# Designing a minibinder for a winged helix-turn-helix regulator

A lone tyrosine sits on a strand within an otherwise largely helical binding site, which also presents methionines, leucines and several acidic side chains. The site belongs to our target, a winged helix-turn-helix transcriptional regulator from Pseudomonadota. Every complex described here is a model, and every binding outcome is predicted rather than measured.

Target sequence: MGSITQKMLAQTLKRLKRDGLVERTVFQAKPITVEYTLTHLGGTLIESVTVLAHWAESNMDTVSAAQTAYDNATVGGAR

Starting binder, 71 residues: SSEKVLKAVLKALAELRGEPSEETVRELIEAAKEAKSEEDKELVVLTAALYAIKHGMPPEEFVKKIEEAMQ

The predicted pose of the binder on its target:
Amino acid sequence: MGSITQKMLAQTLKRLKRDGLVERTVFQAKPITVEYTLTHLGGTLIESVTVLAHWAESNMDTVSAAQTAYDNATVGGAR
Amino acid sequence: SSEKVLKAVLKALAELRGEPSEETVRELIEAAKEAKSEEDKELVVLTAALYAIKHGMPPEEFVKKIEEAMQ
């Protein structure tokens, strides 16, 4: 019986497989094992996600400061 | 908080091309303790699955560690 988090993982892996981003391989060994690997398409997605994540990490403080400045100007200057 | 969850997720995603680190795993586990919304929980689980798959770790075992931290 899987936990709710394990059910969320199963749904996530199913969606990734359906989208062609990962492959699921069953090995008929003792014990039976399942491996997930990235497809070529999945690898290209990983590259794009990594670039976006680096940008976000580098710029989160700048974005937060801009949001604060906008909010202050909008609250104080809304006419 | 959602901000702590987002920061841990972004660090893990940024490491998808690099080598995995125990610090990133620990931070993701710590963030999982604070994931309250279903959206945050889904984001943490997705991130953990991708991190595990990219770095050759079994995703079920990695997510089990995260689940245990959430308990």

Binder helix 1 lies along the target helix that includes Ile46 and Met60. Binder helices 3 and 4 cover the target's N-terminal helix, around Met8 and Leu9, and the strand bearing that tyrosine, Tyr36. Each mutant is made from, and compared with, the working design, meaning the best design so far.

## E60F

With E60F in helix 4, predicted binding is essentially unchanged. Binder Glu60 touches target Leu9 and forms a backbone hydrogen bond with Gln6. Phenylalanine keeps both and also reaches target Ala10, Leu13 and Tyr36, yet the broader contact brings no clear benefit. Glu60 stays.

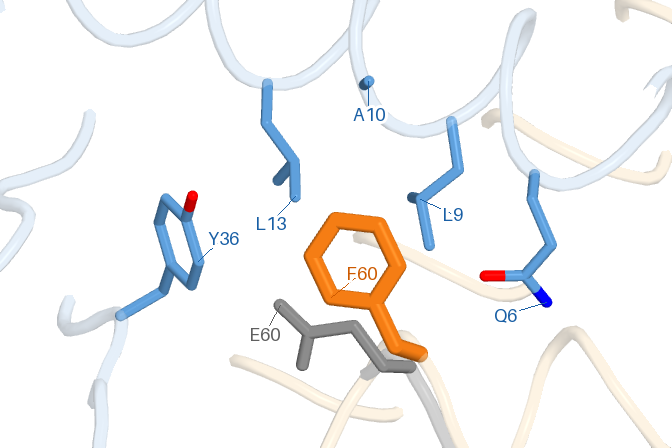
E60F, with the old side chain in gray, the new one in orange, and target Gln6, Leu9, Ala10, Leu13 and Tyr36 in blue. The close-ups each come from a single predicted structure, whose polar contacts are dashed; a bond that most other predictions lack is treated as absent in the text.

## V45A

V45A, in helix 3, makes the modelled interaction weaker. Binder Val45 rests against target Met8 and Leu9, whereas the alanine mutant cannot be placed reliably. Removing two methyl groups probably leaves this hydrophobic patch poorly filled, and the change is dropped.

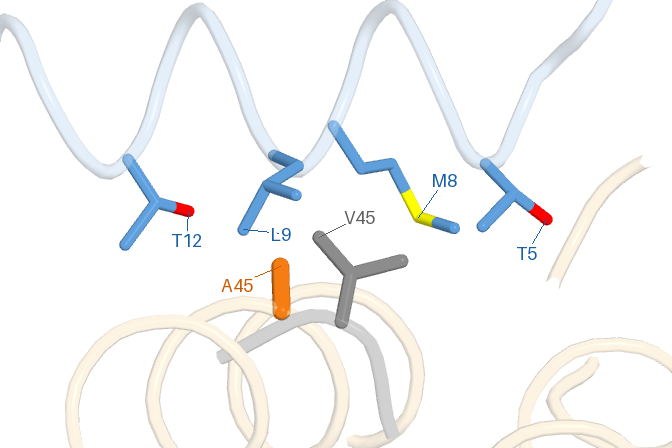
V45A beside target Thr5, Met8, Leu9 and Thr12.

## L6F

Computed binding holds about level with L6F in helix 1. Leucine and phenylalanine both lean on target Met60, and the larger ring finds no additional partner. The working design keeps Leu6.

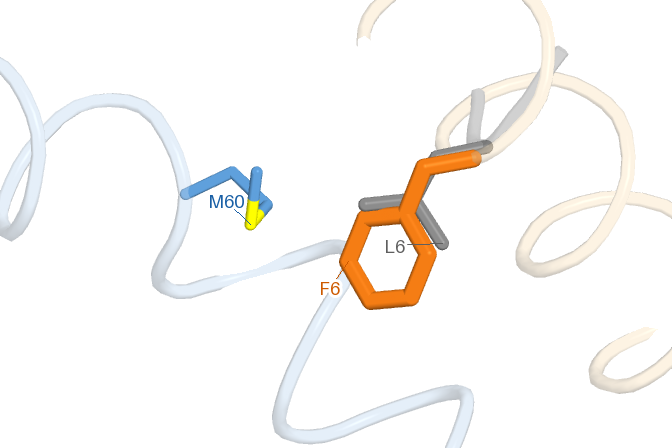
L6F next to target Met60.

## L50T, K54L and M57L

Together, L50T, K54L and M57L are predicted to diminish binding greatly. In binder helix 3, Lys54 lies against target Leu38 and Ile46, while Leu50 grazes target Leu16 and Ile46. The binder's loop residue Met57 has no steady partner. The mutant, which is discarded, has no dependable bound arrangement, and no single change can be blamed.

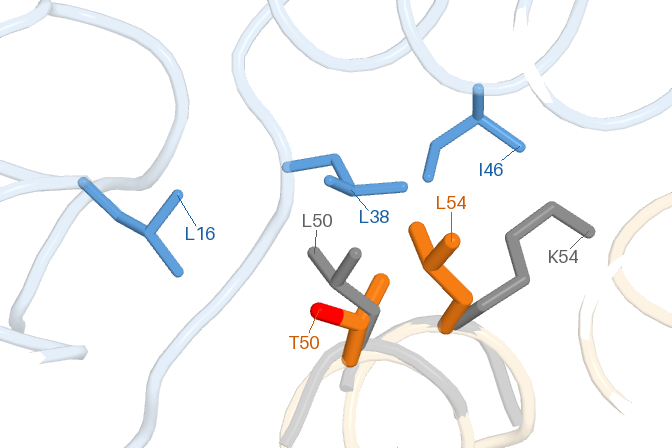
L50T and K54L laid onto the earlier design's pose, with target Leu16, Leu38 and Ile46.

## L46K, K64N and E67R

The predicted effect of L46K, K64N and E67R is negative. Binder Leu46, in helix 3, contacts target Thr12 and Leu16. In helix 4, Lys64 brushes target Gln6 and Glu67 meets target Thr5. Putting a charge in place of Leu46 is a plausible cost, but the mutant's position is uncertain and the changes are not separated. None is kept.

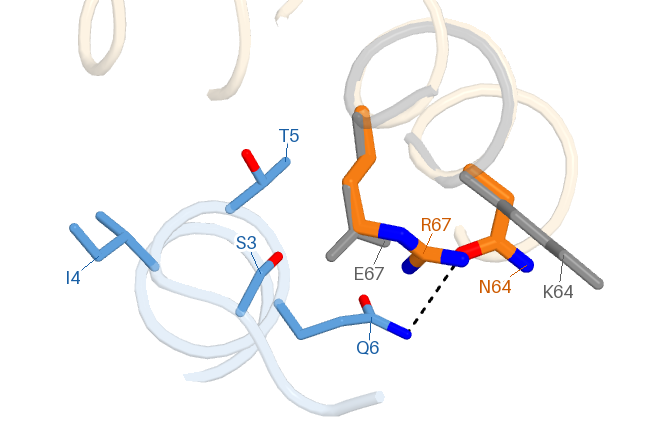
E67R and K64N near target Ser3, Ile4, Thr5 and Gln6.

## A14Y

Computed binding goes down with A14Y in helix 1. Binder Ala14 sits against target His54, with a backbone hydrogen bond between them. The tyrosine mutant yields no trustworthy complex, perhaps because so close an approach leaves little room for a ring. Ala14 remains.

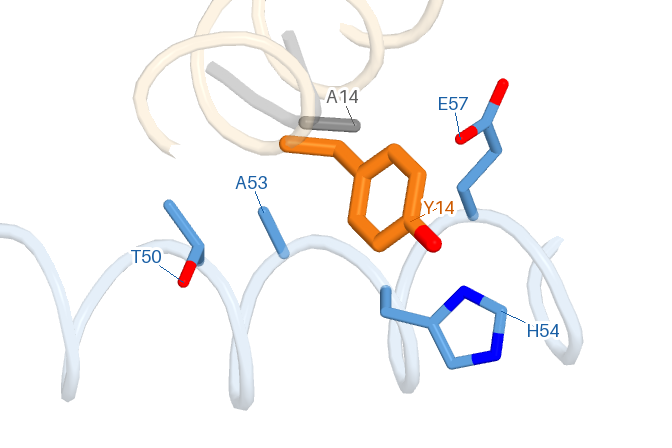
A14Y among target Thr50, Ala53, His54 and Glu57.

## R17Y, L46M and I53V

Combining R17Y, L46M and I53V makes the modelled interaction much weaker. The binder's loop residue Arg17 touches target Thr50 and forms a salt bridge with Glu47. In helix 3, Leu46 meets target Thr12 and Leu16, and Ile53 spans target Tyr36, Thr37 and Leu38. With separate patches altered and no reliable geometry for the mutant, the cause stays open. The working design stands.

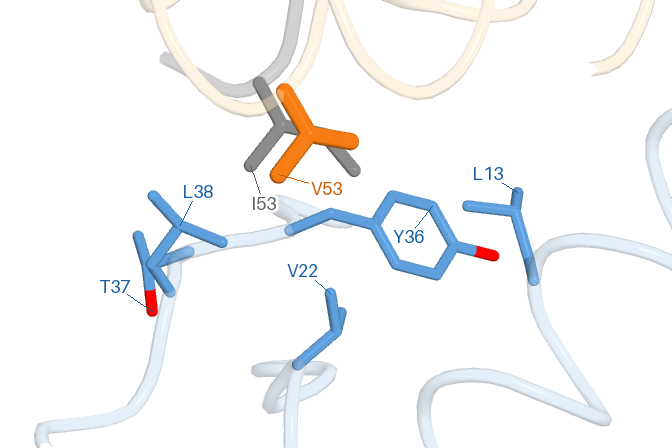
I53V with target Leu13, Val22, Tyr36, Thr37 and Leu38.

## V63I

V63I, in helix 4, leaves predicted binding about where it was. Both side chains contact target Leu9, so the extra carbon appears tolerated but unnecessary. Val63 is retained.

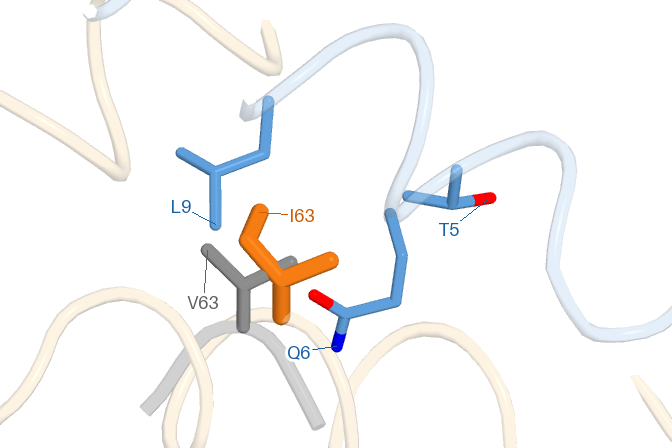
V63I beside target Thr5, Gln6 and Leu9.

## K7R

K7R, in helix 1, is predicted to boost binding. Binder Lys7 lies against target Met60. Arginine keeps that contact and adds a salt bridge to target Asp61, although the backbone hydrogen bond between binder Leu13 and target Thr50 is lost. Arginine's longer reach may help it pair with the carboxylate, at least in this background. This mutant becomes the working design.

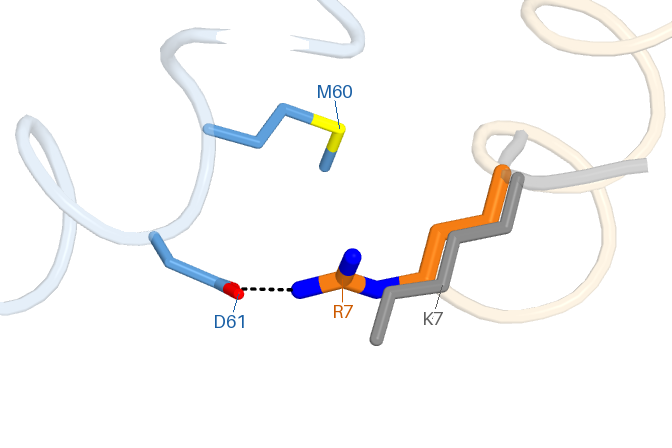
K7R with target Met60 and Asp61.

## K41L

Computed binding goes up with K41L in helix 3. Binder Lys41 touches target Met8, while leucine covers Thr5 as well. Nearby, binder Val45 gains contact with target Thr5, binder Glu67 trades its Thr5 contact for a hydrogen bond to target Gln6, and binder Glu60 loses its backbone bond to Gln6. A branched, uncharged side chain plausibly suits the surface around Met8 better. Leu41 joins Arg7 in the working design.

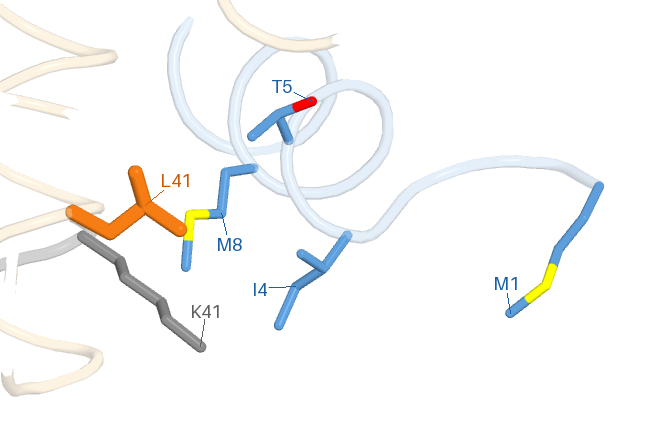
K41L near target Met1, Ile4, Thr5 and Met8.

## L6E, L46F and K54R

The combined predicted effect of L6E, L46F and K54R is roughly neutral. Binder position 6 lets go of target Met60, position 46 keeps target Thr12 but loses Leu16, and position 54 still meets target Leu38 and Ile46. Meanwhile binder Leu16, Glu38 and Leu50 gain contacts with target Val49, Ile4 and Ile46, respectively. Gains may offset losses, and the changes are not adopted.

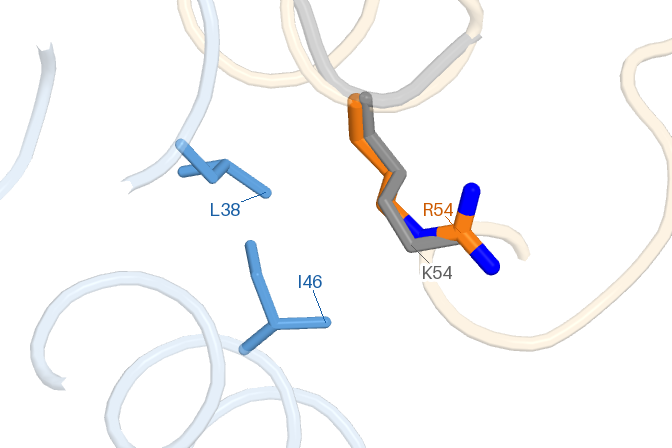
K54R beside target Leu38 and Ile46.

## A49L

Predicted binding is sharply reduced by A49L in helix 3. Binder Ala49 only skims target Leu9 and Leu13, which might suggest space to fill, but the leucine mutant has no convincing placement. The added bulk may crowd the interface or the binder's own helices. Light contact need not mean spare room, and Ala49 stays.

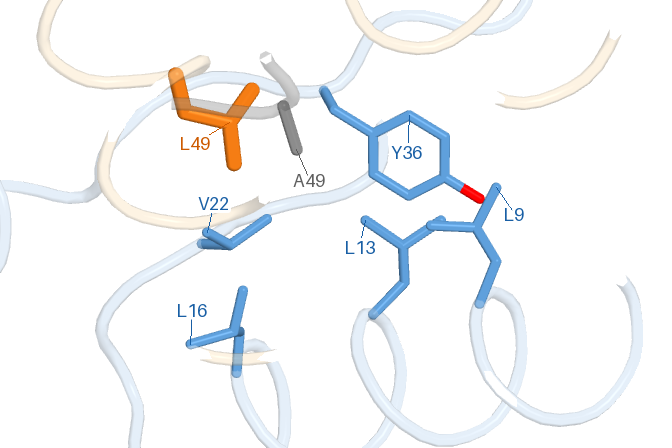
A49L among target Leu9, Leu13, Leu16, Val22 and Tyr36.

## R7K

The reversal R7K, now alongside Leu41, makes little difference to computed binding. Lysine gives up arginine's contact with target Met60 and its salt bridge, merely grazing Asp61. Far away, binder Glu67 shifts from target Ser3 to Gly2. The salt bridge's benefit therefore seems modest or dependent on context; the contacts do not settle which. Arg7 is kept.

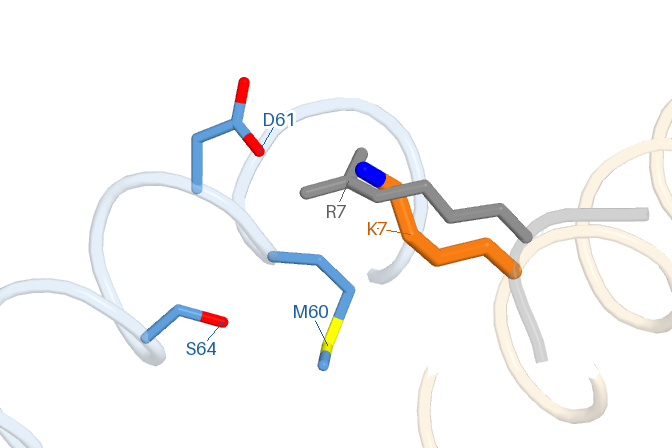
R7K with target Met60, Asp61 and Ser64.

## E38V

With E38V in helix 3, the modelled interaction is about as strong as before. Binder Glu38 rests on target Met8, which the shorter valine scarcely reaches. That contact appears dispensable, and the change is not carried forward.

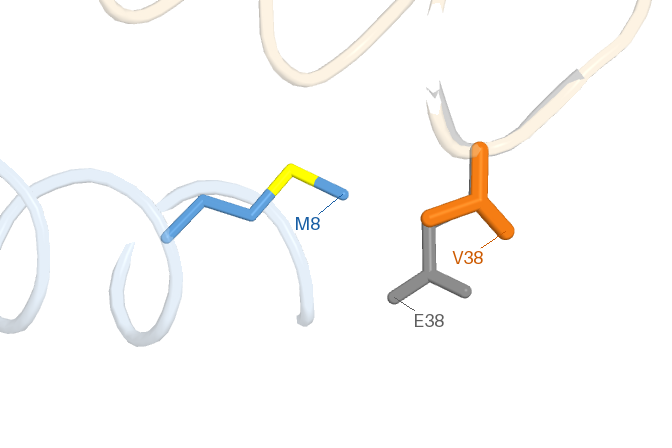
E38V next to target Met8.

## E38F

E38F leaves predicted binding practically unchanged. Phenylalanine preserves glutamate's contact with target Met8 and extends to Ile4. Since acidic, branched and aromatic side chains all fare alike, binder position 38 seems permissive. Glu38 remains.

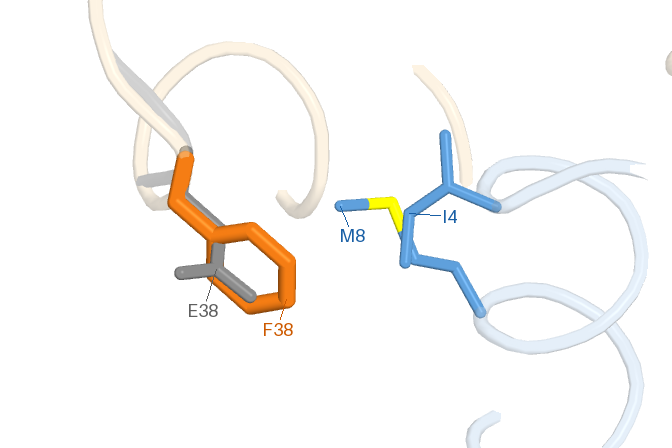
E38F beside target Ile4 and Met8.

## L10A

L10A, in helix 1, has no clear predicted effect. Binder Leu10 covers target Ala53, Ala56 and Met60, whereas alanine only brushes Ala53, Ala56 and Glu57. Binder Glu3 gains a hydrogen bond to target Ser64, while binder Val45 and Lys54 lose touch with target Thr5 and Ile46, respectively. The contacts do not readily explain why so much lost packing is tolerated. The working design stands.

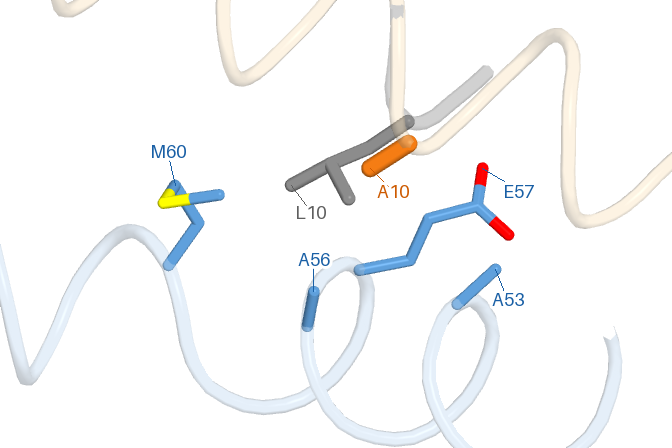
L10A among target Ala53, Ala56, Glu57 and Met60.

## L6R, L41R and E60R

Introducing L6R, L41R and E60R lowers computed binding. Binder Arg6 loses target Met60, Arg41 keeps target Met8 but loses Thr5, and Arg60 still meets target Leu9. Binder Pro59 gains that leucine as a partner, but Glu38 leaves target Met8, and Val45 and Val63 leave target Thr5. Thinner packing on the target's N-terminal helix may be responsible, though no change is isolated. The mutant is set aside.

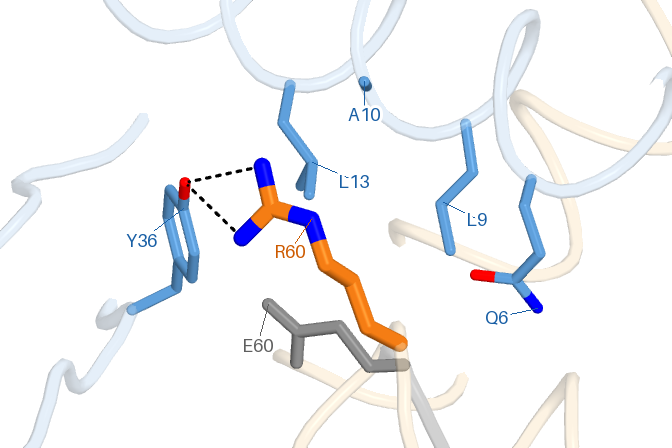
E60R with target Gln6, Leu9, Ala10, Leu13 and Tyr36.

## L10I, R17E and E67D

With L10I, R17E and E67D, the modelled interaction gets stronger. Binder Ile10 retains leucine's partners and adds target Glu57. Binder Glu17 still touches target Thr50 but forfeits arginine's salt bridge to Glu47. The shorter Asp67 hydrogen bonds to target Ser3 and Thr5, where glutamate bonded to Ser3 and Gln6. Broader packing or a better fit of carboxylate to hydroxyl groups could contribute, but credit belongs to the set. All three changes enter the working design.

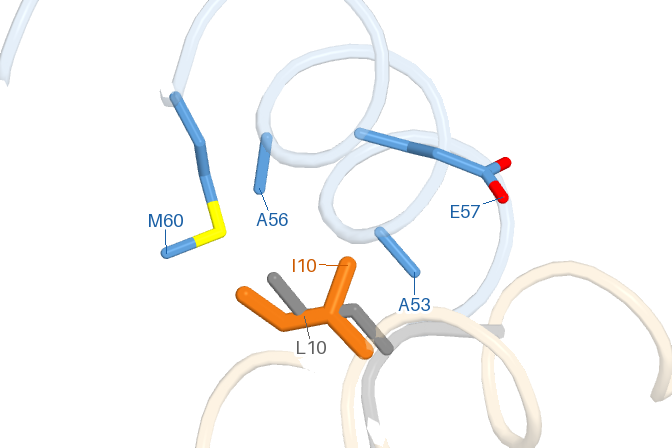
L10I among target Ala53, Ala56, Glu57 and Met60.

## A14L, L50A and I53L

The predicted effect of A14L, L50A and I53L is strongly negative. Binder Leu14 reaches target Glu57 as well as Ala53 and His54, but loses the backbone hydrogen bond to His54. Binder Ala50 gives up faint contacts with target Leu16 and Ile46, and Leu53 holds target Tyr36 and Leu38 but misses Thr37.

Along helix 1, binder Leu6 loses target Met60, Ile10 loses target Ala53, and Leu13 gains Ala53 while losing its backbone bond to target Thr50. Bulk at position 14 may displace this helix, although the other changes could matter as much. None is kept.

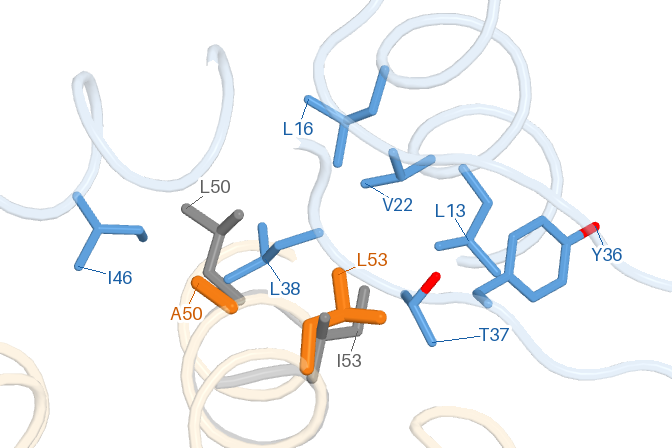
I53L and L50A with target residues including Leu16, Tyr36, Thr37, Leu38 and Ile46.

## The resulting design

The best design overall carries K7R, L10I, R17E, K41L and E67D. Its predicted binding is greatly improved over the start, and its interface is modelled with confidence.

Final sequence: SSEKVLRAVIKALAELEGEPSEETVRELIEAAKEAKSEEDLELVVLTAALYAIKHGMPPEEFVKKIDEAMQ

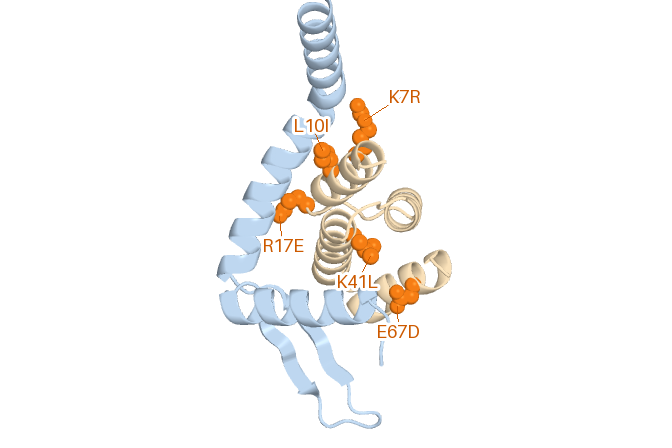
The whole final complex, with the target pale blue, the binder pale orange and side chains that differ from the start as orange spheres.

## What this target wants from a binder

The predictions favor hydrophobic cover for the target's N-terminal helix. Binder Leu41 and Val45 have the clearest support, gathering around target Thr5, Met8 and Leu9, with binder Leu46 and Val63 extending the patch. Binder Ile53 spans the target's Tyr36 strand beside Lys54, although these two positions change only in combinations.

Along helix 1, the favored design places a small Ala14 against target His54, an aliphatic Ile10 near target Ala56 and Met60, and Arg7 within reach of target Asp61, though lysine can do about as well. Binder Ile10, Glu17 and Asp67 are supported as a group, with the aspartate accepting hydrogen bonds from target Ser3 and Thr5.

The predictions argue against enlarging binder Ala14 or Ala49, shrinking Val45, or placing arginines at positions 6, 41 and 60 together. Extra hydrophobic bulk at binder positions 6, 38, 60 or 63 brings no clear computed gain, even where it adds contacts.